# Nanobody mutations against a KEOPS complex subunit

The target is a KEOPS complex subunit from Methanomicrobia, or possibly one domain of it.

Target sequence: MKIKARIAIHDEHADLAAIPLMQDNTESMRTVVVDQRAVTYIETEKIGTLIASVDDYLLNAKVALDMMNLTVENHD

Starting nanobody, numbered sequentially along the chain: QVQLVETGGGSVQAGDSLTLSCAASERNISTYITGWYRQVPGKEREPVAALIISINRRNYADSVEGRFTISRDNAKNTMYLRMSSLKPEDTAVYYCAALIRRGSGYPRFYWGQGTQVTVSS

Here is the predicted structure of the unmutated complex.
């Protein structure tokens, strides 16, 4: 059995948060930028694995967005 | 398993400086984002500073901008948070976090165990 999921995060900094994740896409989990969305595709054989993968992804995305949404230093 | 180890916490007086260090225990890892959170008891953990390595961008919470500086020593795989002009409001447990890829896997955030910073008036 193959289970496929698609997660879209809409945020003004979603494209920047996705850049590190896109560098190391795998067959089972890939992140791309479409318009102003970070879209992650997950493919797995079991529901339990999907739930764990989604939880993991959302936790990582939250932290990445937290860090991107802080104020940018003026010295650039 | 990657372990992040924080050092440098302690008790100081208002106006003092402290530098926190965060070192990764494992070699052959790629680090993409690194930063610091802090948590005051009874409150949610809040982000404080971040270094987005791929674009060399440093971000800070408004409450620490101008007083805290995040930096990284690539040769030692060590991140630093230099905290100056410390205030009692900066008292918290400070956690480092890093988005790290091991081998060919998908990157994940790893967290340190935290180090206490106490600032007395």
């Amino acid at each position: 059995m193959k289970i496929k999921a698609r997660i879209a995060i809409h945020d003004e900094h979603a494209d920047l948060a996705a850049i590190p994740l896109m560098q190391d896409n795998t067959e089972s989990m890939r992140t791309v930028v479409v318009d102003q969305r970070a879209v992650t595709y997950i493919e797995t054989e079991k529901i339990g694995t999907l739930i764990a993968s989604v939880d993991d992804y959302l936790l990582n995305a939250k932290v990445a967005l937290d860090m991107m949404n802080l104020t940018v230093e003026n010295h650039d | 398993q990657v372990q992040l180890v924080e050092t440098g916490g302690g008790s100081v007086q208002a106006g003092d400086s402290l530098t926190l260090s965060c070192a990764a225990s494992e070699r052959n890892i790629s680090t993409y984002i690194t930063g610091w959170y802090r948590q005051v008891p009874g409150k949610e953990r809040e982000p404080v500073a971040a270094l987005i390595i791929s674009i060399n961008r440093r971000n800070y919470a408004d409450s620490v901008e101008g007083r805290f500086t995040i930096s990284r020593d690539n040769a030692k795989n060590t991140m630093y948070l230099r905290m100056s002009s410390l205030k009692p409001e900066d008292t918290a447990v400070y956690y480092c976090a890093a988005l790290i890829r091991r081998g060919s896997g998908y990157p994940r955030f790893y967290w340190g165990q935290g180090t206490q910073v106490t600032v007395s008036s």

All structures and binding effects described here come from computation, and none has been measured.

1. As a variant of the starting nanobody, I52F is predicted to be a stronger binder and becomes the incumbent, the best design so far. In CDR2, Ile52 touches only target Met68, whereas Phe52 also reaches target Pro20 and Met67. Nearby, binder Ile33, Ile55 and Arg57 gain contacts, although framework Tyr37 loses its hydrogen bond to target Asp66. In this setting, the ring probably helps by covering more of a nonpolar patch on the target's helices.

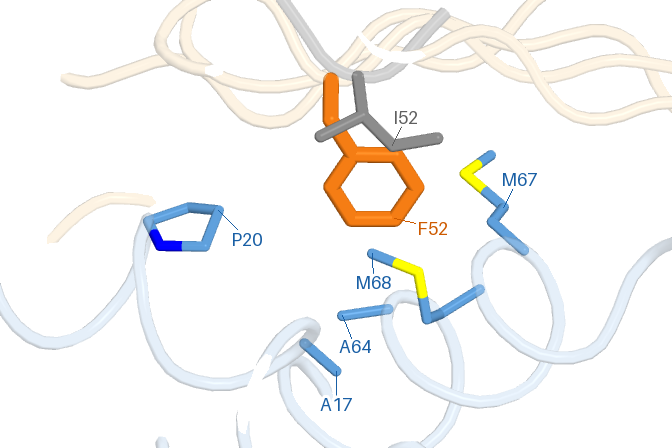
I52F beside target Pro20, Met67 and Met68, with the old side chain in gray, the new one in orange and target residues in blue. Only one of the repeated predictions is pictured each time, with dashes for its possible hydrogen bonds; only those that persist from model to model count as bonds in the text.

2. I33M with F52I, applied to the incumbent, yields a looser binder in the model. Met33 in CDR1 keeps the isoleucine's contacts with target Pro20 and Ala64 and adds Met67 and Met68. Binder position 52, however, falls back to target Met68 alone, and binder Arg57 leaves target Met68 and Val72. The longer methionine apparently does not make up for the reversion, and Phe52 stays.

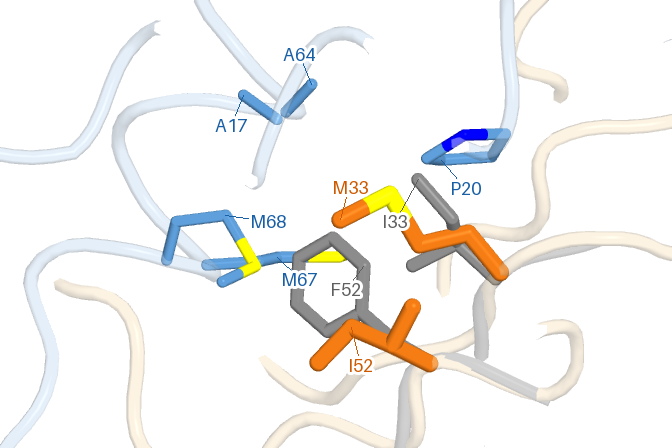
I33M and F52I with target Pro20, Ala64, Met67 and Met68.

3. Judged against the incumbent, the I33S/A97W variant's predicted hold on the target is far looser. Binder Ile33 lies against target Pro20 and Ala64, and Ala97 in CDR3 only grazes target Met67. The variant cannot be placed reliably on the target, so there are no new contacts to interpret. Lost nonpolar packing from serine and crowding from tryptophan are both plausible causes.

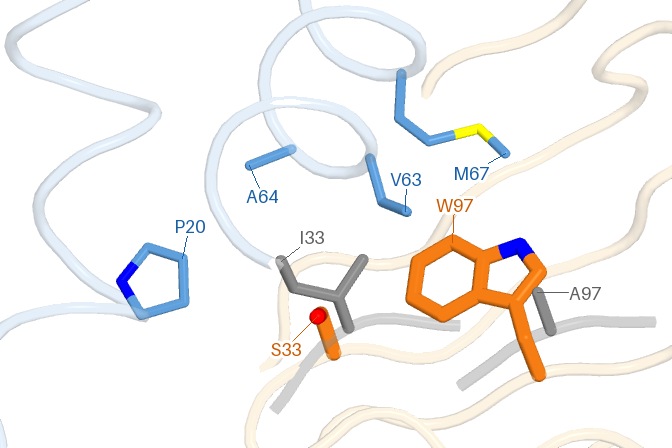
I33S and A97W with target Pro20, Val63, Ala64 and Met67.

4. The Y106D/R108D variant is expected to be a weaker binder than the incumbent. In CDR3, Tyr106 rests on target Met29 and Asp56, and Arg108 forms a salt bridge with that same aspartate. The new Asp106 instead sits near the negative charge of target Asp24, while Asp108 hydrogen-bonds to target Asn60. Adding carboxylates beside an acidic surface probably brings repulsion on top of the lost aromatic packing.

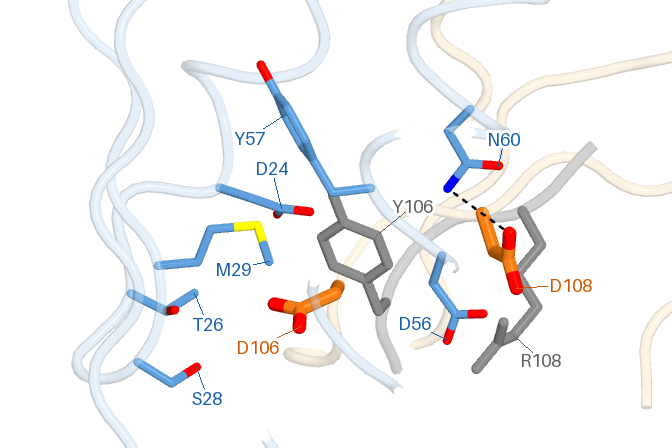
Y106D and R108D with target Asp24, Met29, Asp56 and Asn60.

5. Y32R and S54I together yield a tighter predicted binder, and both are carried forward. In CDR1, Arg32 replaces the tyrosine's hydrogen bond to target Asp24 with a salt bridge and still touches target Gln23. In CDR2, Ile54 settles against that glutamine, which serine hardly reaches. Binder Arg101 also gains packing with target Asp24. Charge pairing is a likely contributor, but neither mutation is tested alone.

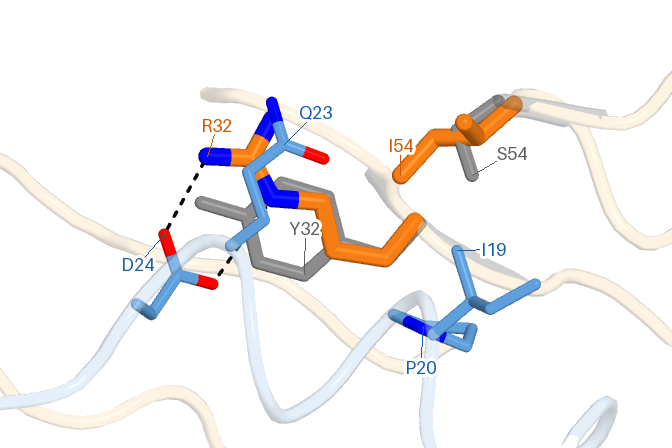
Y32R and S54I with target Ile19, Pro20, Gln23 and Asp24.

6. The R108F variant's computed hold is neither firmer nor looser than the incumbent's, and the mutation is not adopted here. Binder Phe108 lies against target Asp56 in place of the arginine's salt bridge, and binder Arg101 loses its packing with target Asp24. The salt bridge therefore seems replaceable, perhaps because the ring's broad contact compensates for it.

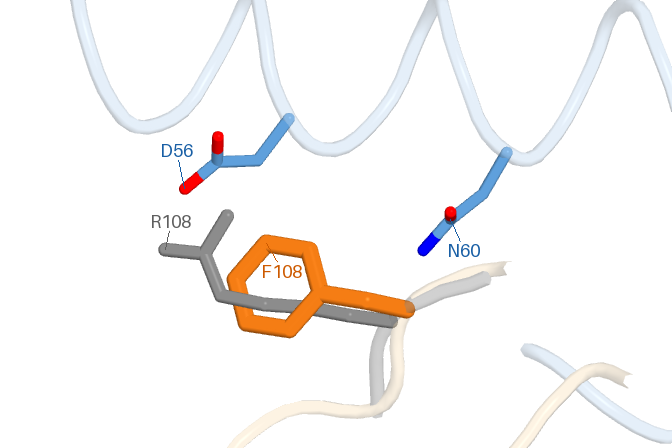
R108F with target Asp56 and Asn60.

7. With R32F, F52G and R58Y, the nanobody is predicted to be a much weaker binder. Binder Phe32 touches target Pro20 and Gln23 but cannot form the salt bridge to Asp24. Gly52 has no side chain to cover target Pro20, Met67 and Met68. Also in CDR2, Tyr58 makes no lasting contact, whereas Arg58 shares a backbone hydrogen bond with target Asn74. These losses come together, so their shares of the drop are unknown.

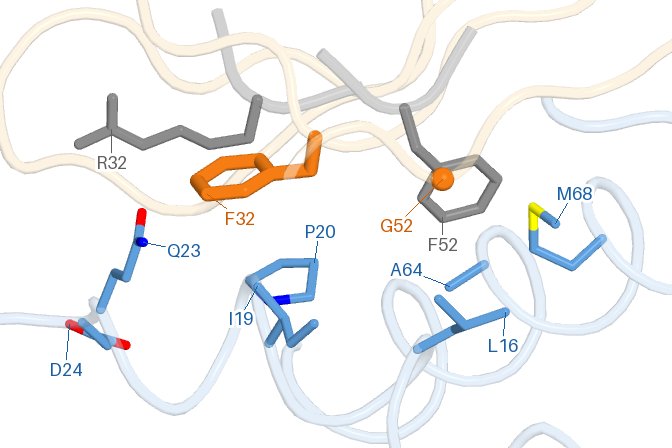
R32F and F52G with target Leu16, Pro20, Gln23, Asp24 and Met68.

8. N56G yields a binder modelled as equivalent to the incumbent. Neither asparagine nor glycine at this CDR2 position makes a persistent contact with the target, which probably explains why removing the side chain matters so little. The incumbent keeps Asn56.

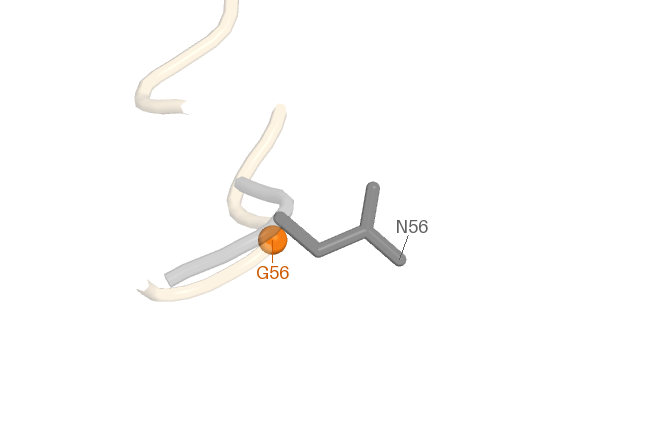
N56G, with no target residue near enough to be drawn.

9. Compared with the incumbent, the Y106H variant has a looser predicted hold. Binder His106 hydrogen-bonds to target Asp56 and touches Gln23, but gives up the tyrosine's packing against target Met29 and Asp56. Its CDR3 neighbours Arg101 and Pro107 also stop packing against target Asp24. The larger tyrosine ring may seat this loop in a way that a new hydrogen bond cannot replace.

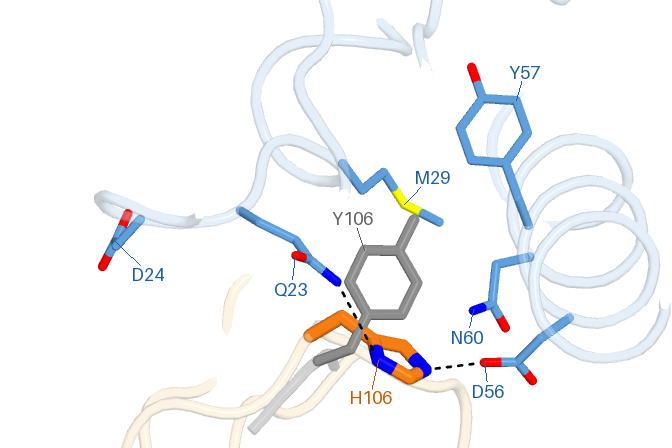
Y106H with target Gln23, Asp24, Met29 and Asp56.

10. As a variant of the incumbent, I33V/F52W is computed to be a weaker binder. Binder Val33 retains target Pro20 but loses Ala64, which Trp52 picks up along with all of the phenylalanine's partners. Binder Leu99 gains target Pro20 and Leu21, while Tyr106 loses target Asp56. The nonpolar patch remains covered, so the contacts do not readily explain the result.

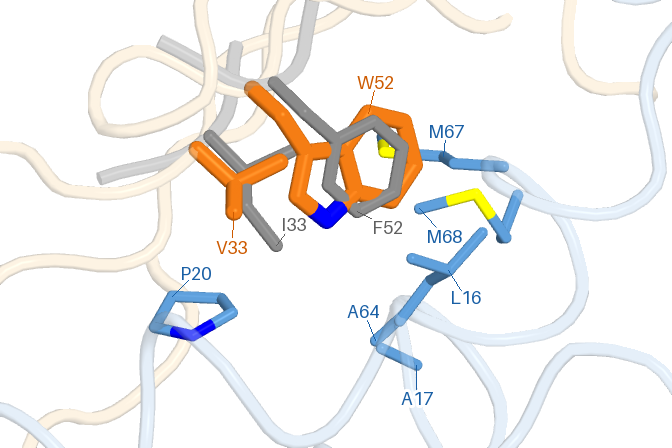
I33V and F52W with target Pro20, Ala64, Met67 and Met68.

11. I54R and F109Y, applied to the incumbent, are predicted to yield a far looser binder. Binder Arg54 touches target Gln23 just as isoleucine does. In CDR3, Phe109 lies against target Asn60, Val63 and Met67 and makes a backbone hydrogen bond to Asn60. Tyr109 keeps only the Val63 contact, and framework Trp111 loses its own contact with that valine. The added hydroxyl may fit poorly on this largely nonpolar surface, though I54R could also contribute.

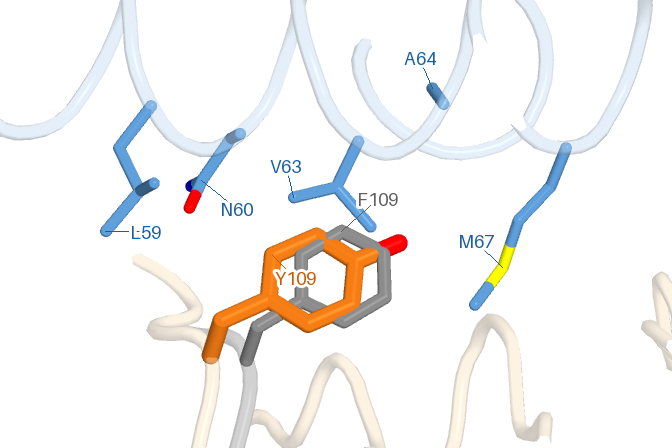
F109Y with target Asn60, Val63, Ala64 and Met67.

12. The I33M/I54S/R108F variant's modelled hold is firmer, making it the new incumbent. Binder Met33 adds target Met67 to its contacts with Pro20 and Ala64, Ser54 largely withdraws from target Gln23, and Phe108 trades the salt bridge to target Asp56 for packing. Binder Leu99 gains target Pro20, while Phe109 loses target Met67. R108F alone is neutral in variant 6, which points to the other mutations or to the combination. Methionine's reach may help here, where its neighbour is Phe52 rather than the Ile52 of variant 2.

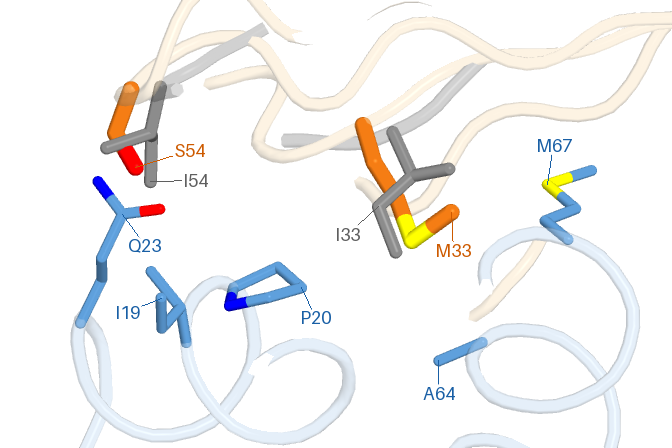
I33M and I54S with target Pro20, Gln23, Ala64 and Met67.

13. The F108Q variant is a weaker predicted binder than this incumbent. Binder Gln108 hydrogen-bonds to target Asp56, but both it and Tyr106 cease to pack against that residue. Given that arginine and phenylalanine perform alike in variant 6, a neutral hydrogen bond seems a poor substitute for either a charge pair or a broad ring contact.

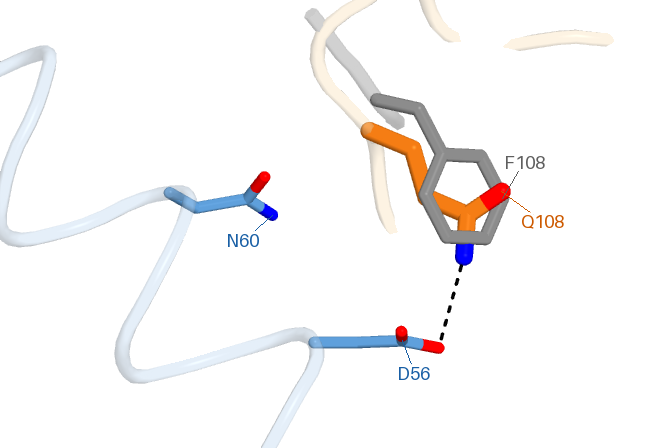
F108Q with target Asp56 and Asn60.

14. R32K with F52V yields a tighter binder by computation, and the pair joins the incumbent. Binder Lys32 preserves the salt bridge to target Asp24 and also packs against it. Val52 keeps target Pro20 and Met68 but releases Met67. Meanwhile, binder Met33 extends to target Met68, Ser54 gains a hydrogen bond to target Gln23, and framework Pro47 meets target Asp66. The small valine may leave room for methionine to spread across the patch, although its effect cannot be separated from the lysine's.

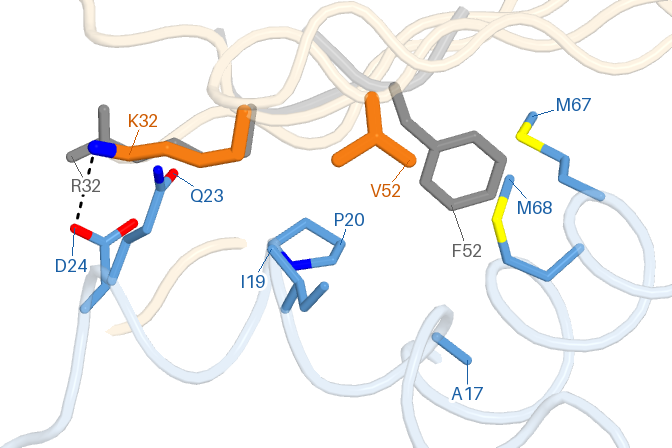
R32K and F52V with target Pro20, Gln23, Asp24, Met67 and Met68.

15. Judged against the incumbent, N59T with F109L is expected to hold the target more loosely. Asn59 in CDR2 hydrogen-bonds to the backbone of target Met67 and Met68. Thr59 keeps only the first bond, though it adds contacts with target Thr71 and Val72. Binder Leu109 retains target Val63 and the backbone bond to Asn60 and gains Leu59, but no longer packs against Asn60, Ala64 or Met67. The losses at either position could outweigh the gains.

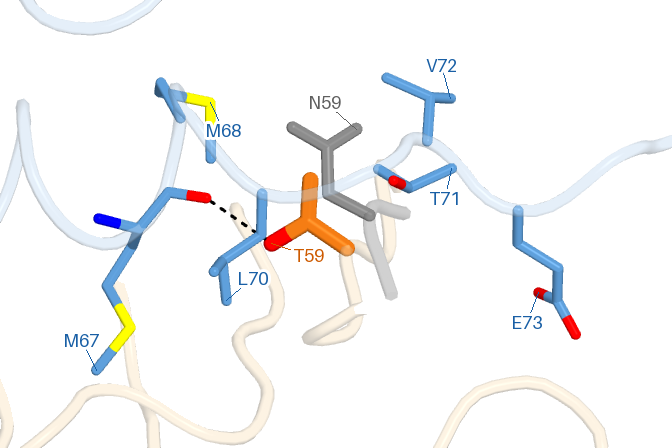
N59T with target Met67, Met68, Leu70, Thr71 and Val72.

16. The R57N/F109Y variant is modelled as a much weaker binder. Binder Arg57 only brushes target Leu16, so little is visibly lost when Asn57 makes no stable contact. Tyr109 stays on target Asn60 and Val63 but loses Ala64, Met67 and the backbone hydrogen bond to Asn60. Binder Asn59 also loses its bond to target Met68. A second large drop with F109Y casts suspicion on the hydroxyl, though neither variant isolates it.

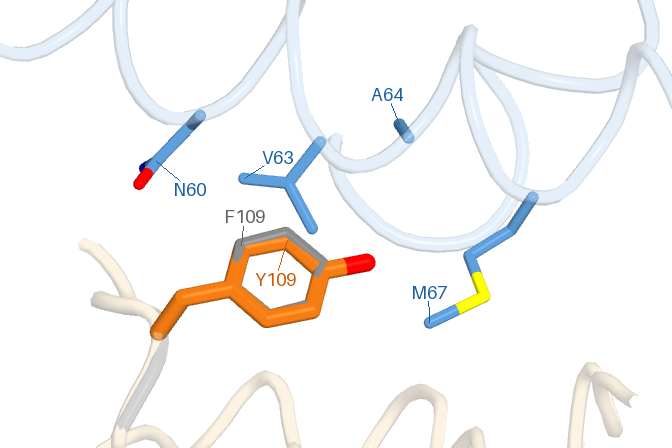
F109Y beside target Asn60, Val63, Ala64 and Met67.

17. I55V, R57T and N59D together yield a looser predicted binder. Within CDR2, Val55 still touches target Ile19, and Thr57 gives up only a marginal contact. Asp59 remains against target Leu70 but loses the hydrogen bonds to the backbone of Met67 and Met68, and framework Asp62 loses its bond to target Thr71. A likely reason is that aspartate lacks the amide with which asparagine donates hydrogen bonds to backbone carbonyls.

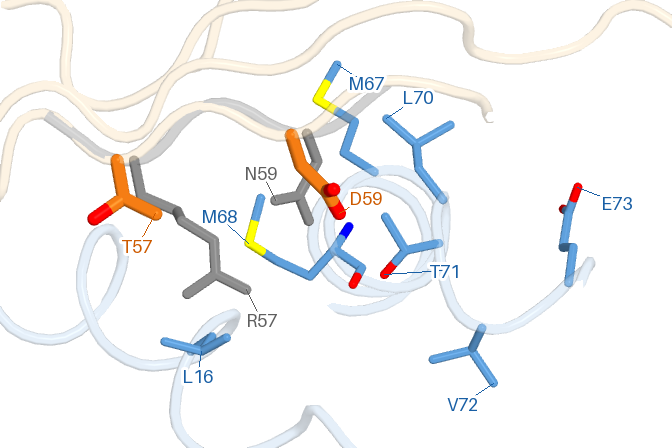
R57T and N59D with target Leu16, Met67, Met68, Leu70 and Thr71.

The best design overall is variant 14, which is predicted to bind far more strongly than the starting nanobody and has a confidently modelled interface. Its net mutations are Y32K, I33M, I52V and R108F.

Final sequence: QVQLVETGGGSVQAGDSLTLSCAASERNISTKMTGWYRQVPGKEREPVAALVISINRRNYADSVEGRFTISRDNAKNTMYLRMSSLKPEDTAVYYCAALIRRGSGYPFFYWGQGTQVTVSS

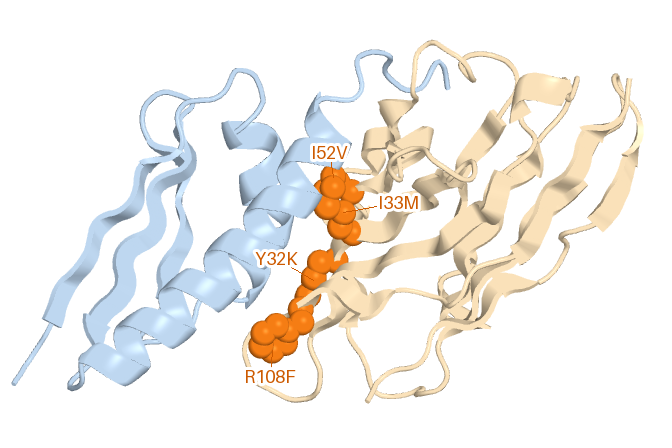
The whole final complex, with the target in pale blue, the binder in pale orange and the side chains that differ from the start as orange spheres.

The predictions favor nonpolar cover over target Pro20, Val63, Ala64, Met67 and Met68. Binder positions 33 and 52 appear best chosen as a pair, with methionine beside valine in the best design. Phenylalanine is preferred at binder position 109, and framework Tyr37 and Trp111 lie against the same target helix.

Around that patch, the predictions favor a positive side chain at binder position 32, joining Arg101 at target Asp24, and asparagine at position 59 to bond with the target backbone. In CDR3, they prefer tyrosine at 106 against target Met29 and Asp56, and phenylalanine or arginine at 108 against that aspartate.

Histidine at binder position 106 and glutamine at 108 each weaken predicted binding on their own. On the less direct evidence of combined mutations, the binder should also avoid aspartate at 59, 106 and 108, glycine or tryptophan at 52, serine at 33 together with tryptophan at 97, and leucine or especially tyrosine at 109.